Molecular recognition of a pentatricopeptide repeat protein by an antibody Fv

A surface that mixes acidic, basic and aliphatic side chains poses a chemical problem: a partner must cover the nonpolar patches while accommodating the charges beside them. Such was the largely helical site on this target, a pentatricopeptide repeat-containing protein from Pentapetalae. Nothing was measured in a laboratory; structures and outcomes alike were computed.

Target sequence: MISEHGIVPTLQHYGCMVDLMGRAGLLGEALELIKRMPVELNDVVWRSLLSACKVHHDLEIGVIAAKNLFQLSSQNLSDYVVLSNMYVRAQRSDDVARTRIAMARKGFNQTPGFS

Starting Fv: VH: QVQLQQSGADLVRPGASVKLSCTASGFTSTSLSIHWVKQRPEQGLEWIGRIYLRSGSTKYAPKFQDKATLTADTSSNTAYLQLSSLTSEDTAVYYCGRFLVLSSWGQGTTLTVSS VL: DIVMTQSQKLMSTSVGDRVSITCKASQIVKFSVAWYQQKPGQSPKPLIYLGDNRYTGVPDRFTGSGSGTDFTLTINNVQSDDLADYFCLQALQPPYTFGAGTKLELK

Modelled complex:
């Protein structure tokens, strides 16, 4: 905590910490930091964690991050594509199908160049 | 696709300690976590704690903080549950596992604490 | 600690029936609930994760539903192979906690 130095942690500061921890592969620890935060996370922080899970092949934390993203109004097509690709890599065919159905219900499948 | 192989059944005396093992295979994640659960017929399933194999980071249920010690050997992808000061209440089947997205349960280790 | 309550300890059914097994959390757990099947002498078998996601290989007659505090595992067209104990789990926050289980048996 850096509040004792006259700096109050913001959502942006927590986002940077999650991003740094995610790049270091500390995915479980990043999720635990998120759980202790006094504020609701935005899509940027959850997307940062999801991206780190893609890089480090962590399906469990990645699915949690994605499911939290999907409850936010700022979710987008790339979030579903990332999750779908993680499920494909994990050979979770039922979950791939479910993700693609969710994409279609949101209208994302109508965008050219996306799966 | 994570497979978990647990150590064999054990019979131990009260007051002793025991170390149960759980070896993981078939995974590529750098943040693999292994959870431990105690099962007794009348008490159901009780979560003991979890360990991240890579970092060694642990979390315990308060009930087990003075009974259980979780460790890991990353070179062999093996998690260990050490139970100390054994009593008859520690007689149970112990499972290692992953319990949510990547659910995988070991075959269980029966521990019997008897005079 | 979050208490997961399965109010029915035993349910009697017939092959072909639809059965609903309920699990209630003592506080909001969002979607962080899983369901397991266990037969005597065996490890629990995963059925549902994160409230409503079916594990690969689980028949589609098993469905999970609910959010917040009230969760349901529904088994359509019950088969004799479905006779087992069923447990819910919350994994929102430690300590992770299980329901006491519901045993499904034939009438």

The prefixes H: and L: mark the antibody's heavy and light chains, and unprefixed residues belong to the target. Numbering is sequential along each chain. Each step applied one or more swaps to the parent sequence, the best design up to that point.

Step 1. Binding after L:F31L, in CDR-L1, was predicted to be weaker. The phenylalanine had lain against K67, N68 and Q71, whereas leucine only grazed Q71, and L:Y49 lost its hydrogen bond to D95. A broad ring probably covered these long side chains better than a small branched group could. The parent sequence was kept.

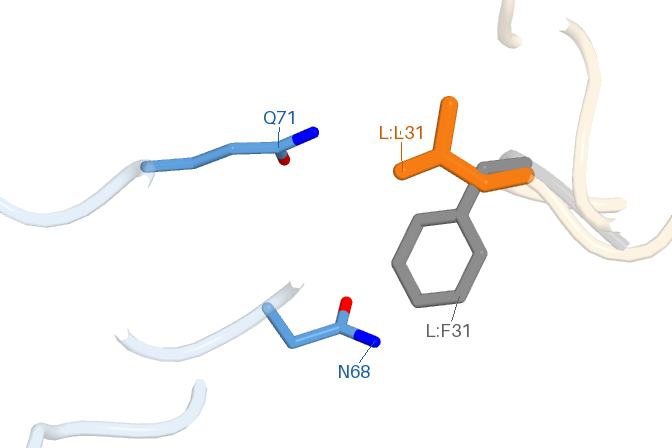
L:F31L near N68 and Q71, with the old side chain in gray, the new one in orange and target residues in blue. The close-ups each come from a single predicted structure, whose polar contacts are dashed; the text follows the consensus of the predictions, so the two can differ.

Step 2. With L:L92D in CDR-L3, predicted affinity held about steady. Both residues hydrogen-bonded to K35 through the backbone, which may explain why the side chain mattered little. L:F31 traded K67 and Q71 for K35 and W46. The swap was not adopted.

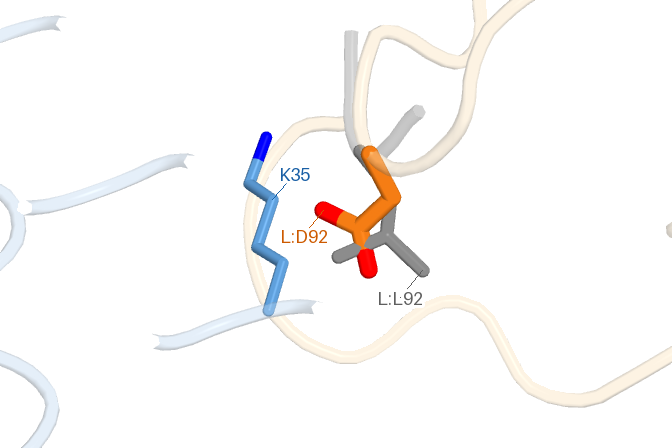
L:L92D beside K35.

Step 3. For the variant combining H:F99G and H:V101L in CDR-H3 with L:L92D, predicted affinity went up, and the pose shifted. H:F99 had made no lasting contact, and glycine merely brushed E60. Position H:101 left L59, E60, V63 and R92 to rest on I64, while L:D92 only skimmed K35. H:L100 now packed against L31, and hydrogen bonds joined H:S29 to D58 and H:S103 to E60. Removing the ring may have let the loop reseat, though neither heavy-chain swap was tested alone. All three entered the parent sequence.

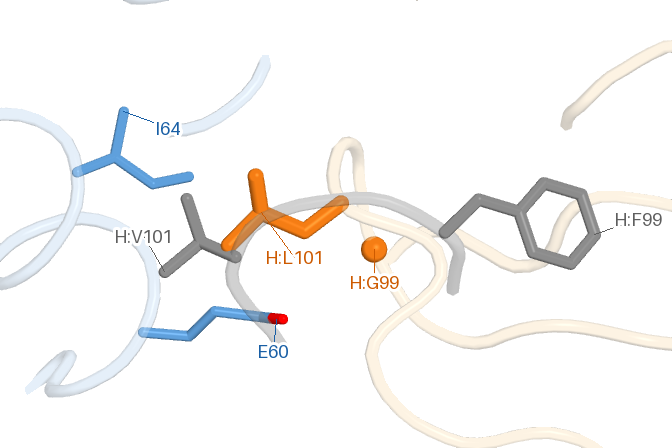
H:V101L and H:F99G near E60 and I64.

Step 4. The predicted outcome for L:K30I, L:L50R and L:R54E was a large loss against the parent sequence. L:K30 had touched V39, L:L50 had rested on I64 and K67, and L:R54 had sat near the like-charged R98. The variant could not be placed reliably and was dropped. Arginine at L:50 plausibly suited neither its nonpolar neighbor nor its positive one, but the cause was not isolated.

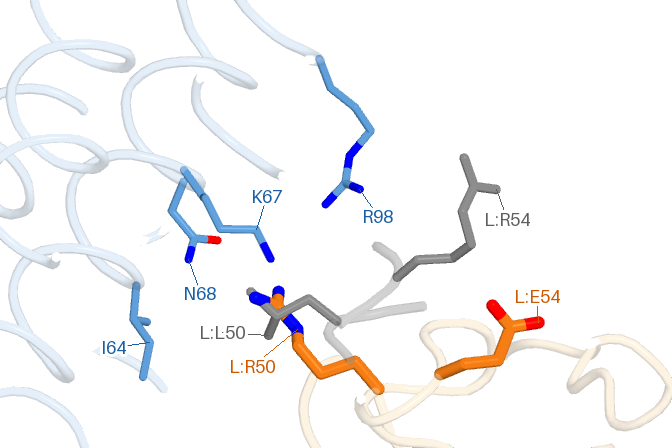
L:L50R and L:R54E with I64, K67, N68 and R98.

Step 5. H:L101K and H:S103Q were examined together, and were predicted to reduce binding greatly. The leucine had covered I64 and the serine had hydrogen-bonded to E60. No dependable pose emerged, so any explanation is tentative: a charge against I64 could be costly, and glutamine might overshoot a bond that suited serine. Both were discarded.

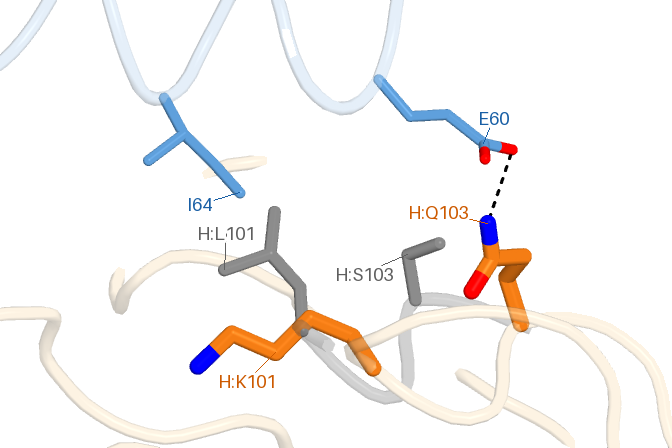
H:L101K and H:S103Q with E60 and I64.

Step 6. With L:N53D in CDR-L2, the parent sequence was roughly matched as a predicted binder. Asparagine had leaned on K67; aspartate formed salt bridges with K67 and R98, while L:S32 lost its hydrogen bond to K35. The cost of stripping water from the charges may have offset their attraction. The parent sequence stood.

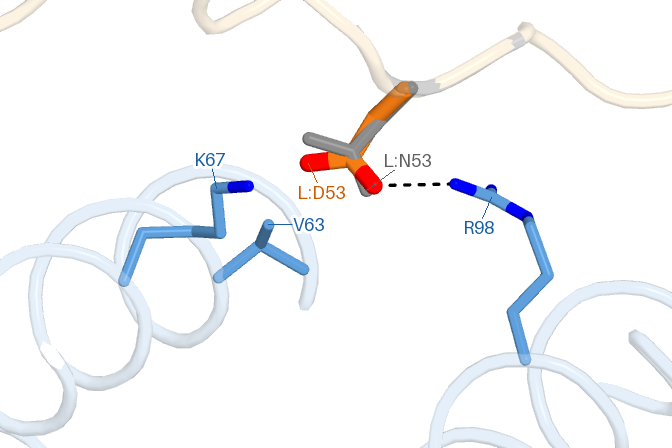
L:N53D among V63, K67 and R98.

Step 7. Binding after H:T30P and L:S32D, one in each CDR1, was predicted to be stronger. Threonine's hydrogen bond to the G25 backbone gave way to light proline contact with G25 and H56, and serine's hydrogen bond to K35 became a salt bridge. Charge pairing, a stiffer loop or both could have been responsible. Both swaps were carried forward.

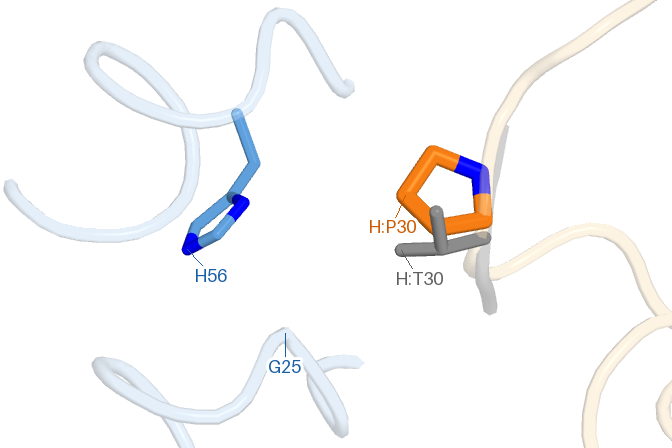
H:T30P near G25 and H56.

Step 8. When the binder carried L:F31D, L:D32K and L:L50N, its predicted affinity fell sharply, and its placement became uncertain. The swaps removed the ring on N68, the carboxylate paired with K35, and the leucine on I64 and K67. Lost nonpolar cover and a lysine facing K35 were both plausible causes. None was retained.

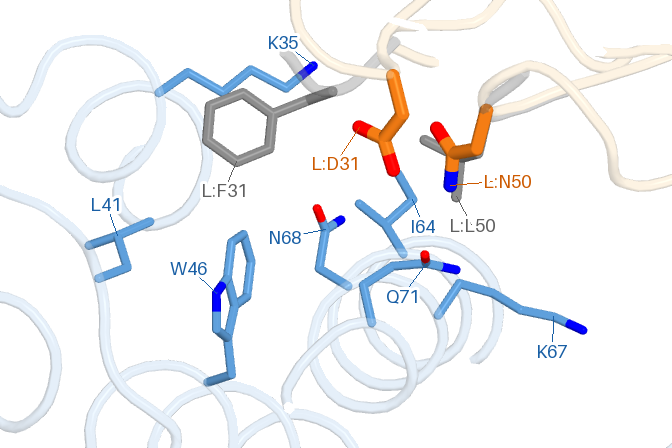
L:F31D and L:L50N laid onto the earlier pose, with target residues including K35, I64, K67 and N68.

Step 9. For the H:L100W variant, predicted affinity stayed about the same. Leucine had packed against L31 and E32; tryptophan also reached K35, I61 and I64, and its backbone bonded to E60. L:D92 gained a salt bridge to K35, while L:A91 lost its backbone bond to that lysine. The wider footprint did not translate into an advantage, and leucine stayed.

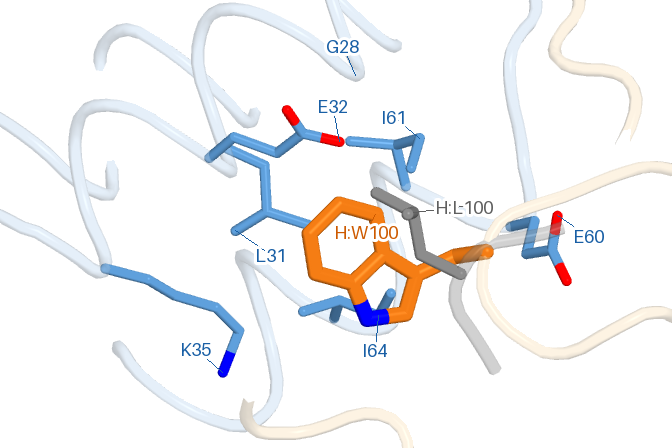
H:L100W with L31, E32, K35, E60, I61 and I64.

Step 10. For L:F31D with L:D92E, the predicted outcome relative to the parent sequence was a loss. Packing on N68 was exchanged for a hydrogen bond to Q71, and L:N53 released K67. Glutamate at L:92 remained as marginal to K35 as aspartate. Given step 1, the missing ring was the likelier cause. Neither swap was kept.

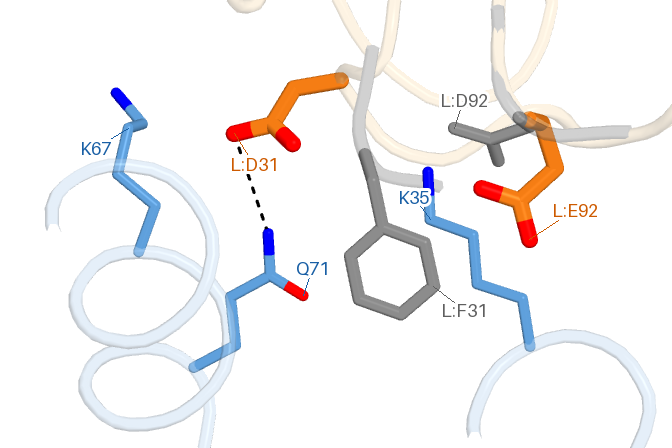
L:F31D and L:D92E with K35, K67 and Q71.

Step 11. L:A91T, in CDR-L3, was examined alone and was predicted to enhance binding. Alanine and threonine made the same backbone hydrogen bond to K35, and the only added contact lay far off, between H:P30 and G25. The contacts did not explain the gain, although a β-branched residue might have steadied the loop. The swap joined the parent sequence.

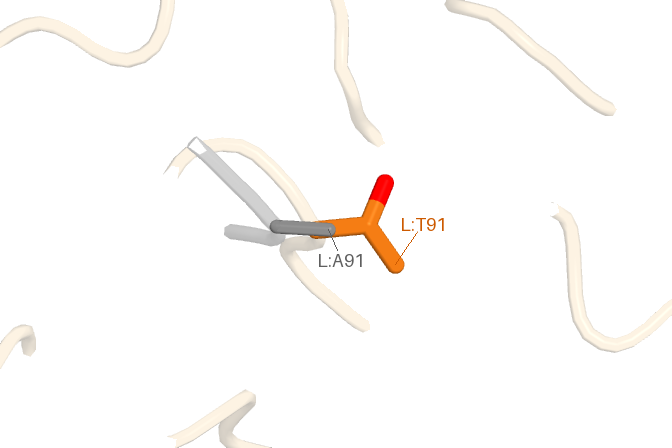
L:A91T, with no target residue close enough to be drawn.

Step 12. With H:L100W and L:N53D combined, the parent sequence was approximately equaled in predicted binding. Tryptophan again extended to K35 and I64, and aspartate replaced a hydrogen bond to K67 with salt bridges to K67 and R98. L:T91 lost its bond to K35 as L:D92 paired with it. Two individually neutral swaps thus remained neutral together, and were set aside.

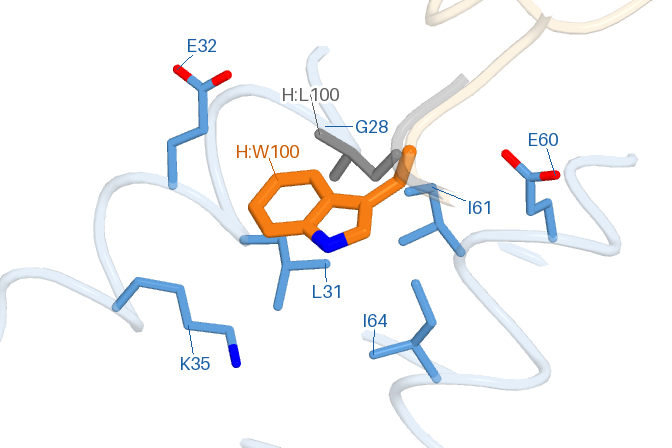
H:L100W with G28, L31, E32, K35, I61 and I64.

Step 13. Binding after H:P30H, L:K30T and L:D92Y was predicted to be weaker. Histidine scarcely met G25 and H56, where proline had packed, and threonine forfeited the lysine's hydrogen bond to N68. Tyrosine, like aspartate, hardly engaged K35. Either of the first two changes could account for the decline. The parent sequence was unchanged.

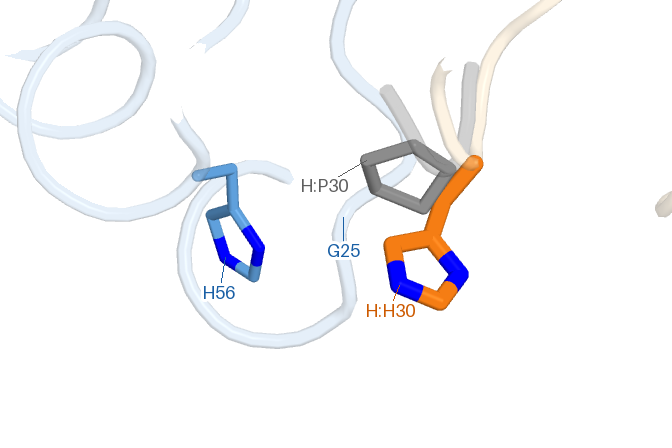
H:P30H near G25 and H56.

Step 14. With H:S29N and L:F31M, predicted affinity fell. Asparagine still touched D58 but lacked serine's hydrogen bond, and the neighboring H:P30 and H:S31 lost contacts. Methionine preserved the packing on K67, N68 and Q71. This pointed toward a disturbed CDR-H1, although the flexible methionine may also have been a poorer cover than the ring. Both were rejected.

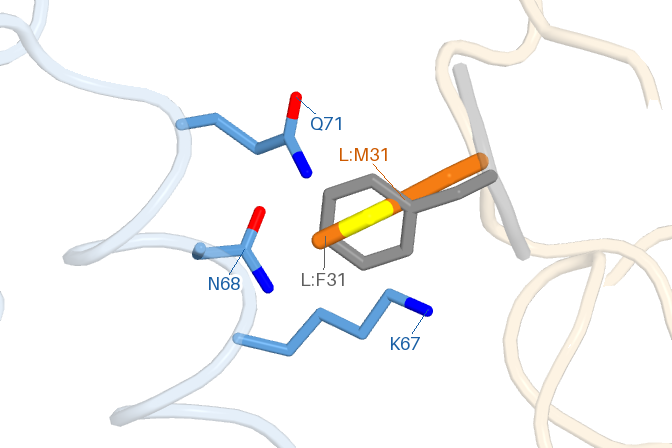
L:F31M against K67, N68 and Q71.

Step 15. For the variant bearing H:S29D, H:S103I and L:D32L, predicted affinity dropped steeply. Aspartate put a negative charge beside D58, isoleucine touched E60 without serine's hydrogen bond, and leucine abandoned the K35 salt bridge for I64. H:S31 turned from L27, G28 and E29 to D58. Each swap removed a complementary polar pairing, so the damage may have been cumulative. None was kept.

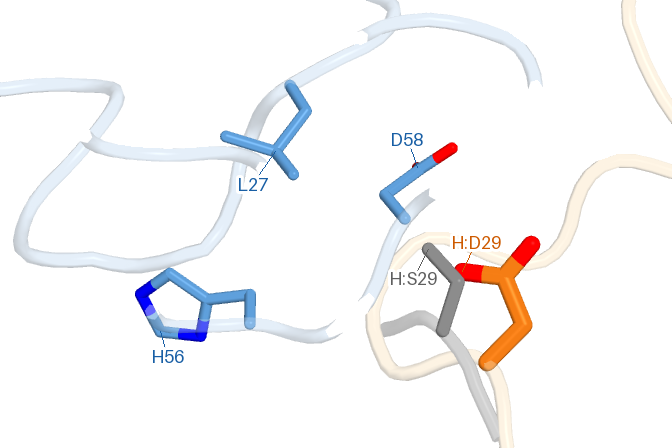
H:S29D with L27, H56 and D58.

Step 16. The predicted result of H:R50F, H:G99D and L:N53Y, compared with the parent sequence, was a loss. In CDR-H2, phenylalanine gave up arginine's salt bridge to E32, and aspartate brought like charge near E60. Tyrosine exchanged a hydrogen bond to K67 for packing on V63, K67 and R98. The electrostatic penalties presumably outweighed any benefit from that packing, and the variant was dropped.

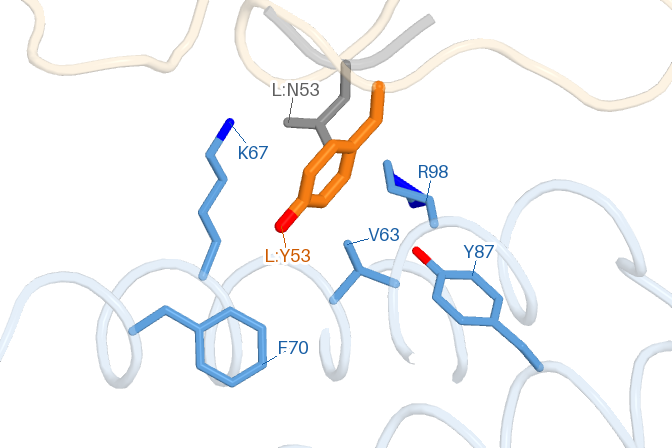
L:N53Y among V63, K67, F70, Y87 and R98.

Step 17. H:L102I, H:S103N and L:D92L were examined together and were predicted to reduce binding. Isoleucine grazed E60 where leucine had made no regular contact, and L:L92 recovered a backbone bond to K35. Asparagine, however, failed to keep serine's hydrogen bond to E60, and CDR-H1 contacts loosened. The lost serine was a reasonable but unproven explanation. The parent sequence remained.

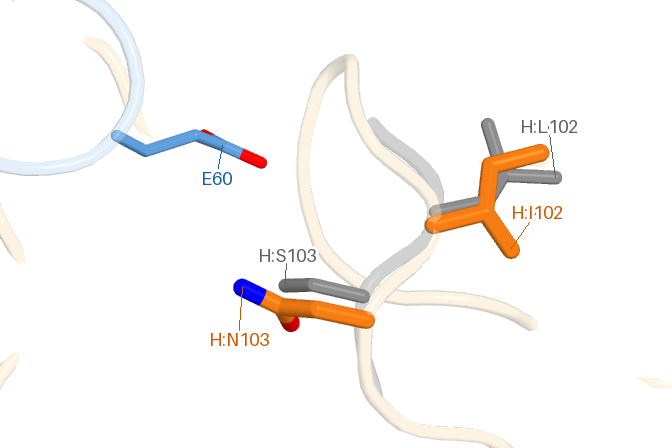
H:S103N and H:L102I beside E60.

Step 18. With L:N53D alone, now in the background containing L:D32 and L:T91, the parent sequence was again about matched in predicted binding. A hydrogen bond to K67 became a salt bridge, while L:K30 lost its bond to N68. The position appeared to accept an amide or a carboxylate equally, and asparagine was retained.

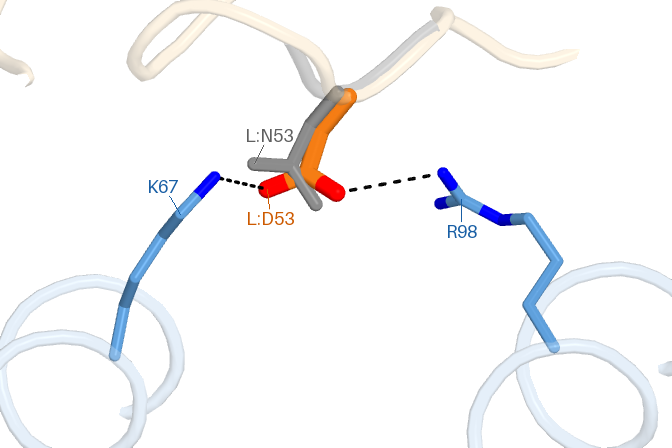
L:N53D near K67 and R98.

The best design was that of step 11, which carried H:T30P, H:F99G, H:V101L, L:S32D, L:A91T and L:L92D. Its interface was modelled with confidence, and its predicted binding was far better than that of the starting Fv.

Final Fv: VH: QVQLQQSGADLVRPGASVKLSCTASGFTSPSLSIHWVKQRPEQGLEWIGRIYLRSGSTKYAPKFQDKATLTADTSSNTAYLQLSSLTSEDTAVYYCGRGLLLSSWGQGTTLTVSS VL: DIVMTQSQKLMSTSVGDRVSITCKASQIVKFDVAWYQQKPGQSPKPLIYLGDNRYTGVPDRFTGSGSGTDFTLTINNVQSDDLADYFCLQTDQPPYTFGAGTKLELK

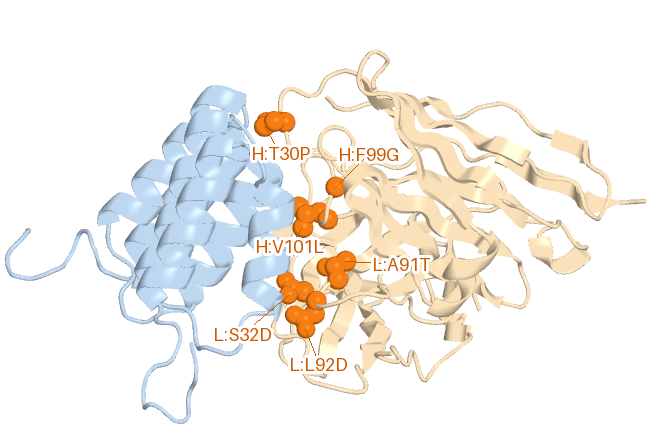
The final complex, with the target in pale blue, the binder in pale orange and side chains that differ from the start as orange spheres.

The predictions favored a nonpolar center with matched polar groups around it. H:L100 covered L31 and I61, H:L101 and L:L50 covered I64, and the ring of L:F31 lay across K67, N68 and Q71. On the acidic side, the favored design set H:R50 and H:Y52 against E32, H:R98 against E60, and small hydroxyl donors at H:29, H:31 and H:103 against D58, E29 and E60. On the basic side, L:D32 met K35 and L:D52 met K67. Glycine at H:99, proline at H:30 and threonine at L:91 may have helped through loop shape.

Of these preferences, only L:F31 over leucine and L:T91 over alanine were shown by single swaps; the rest came from combinations or modelled contacts. Extra bulk at H:100 and an acid at L:53 brought no predicted gain. The predictions disfavored variants that put acids beside D58 or E60, bases beside K35 or K67, or charged and polar groups in place of the leucines on I64, as well as those that gave up the L:31 ring or the serines at H:29 and H:103.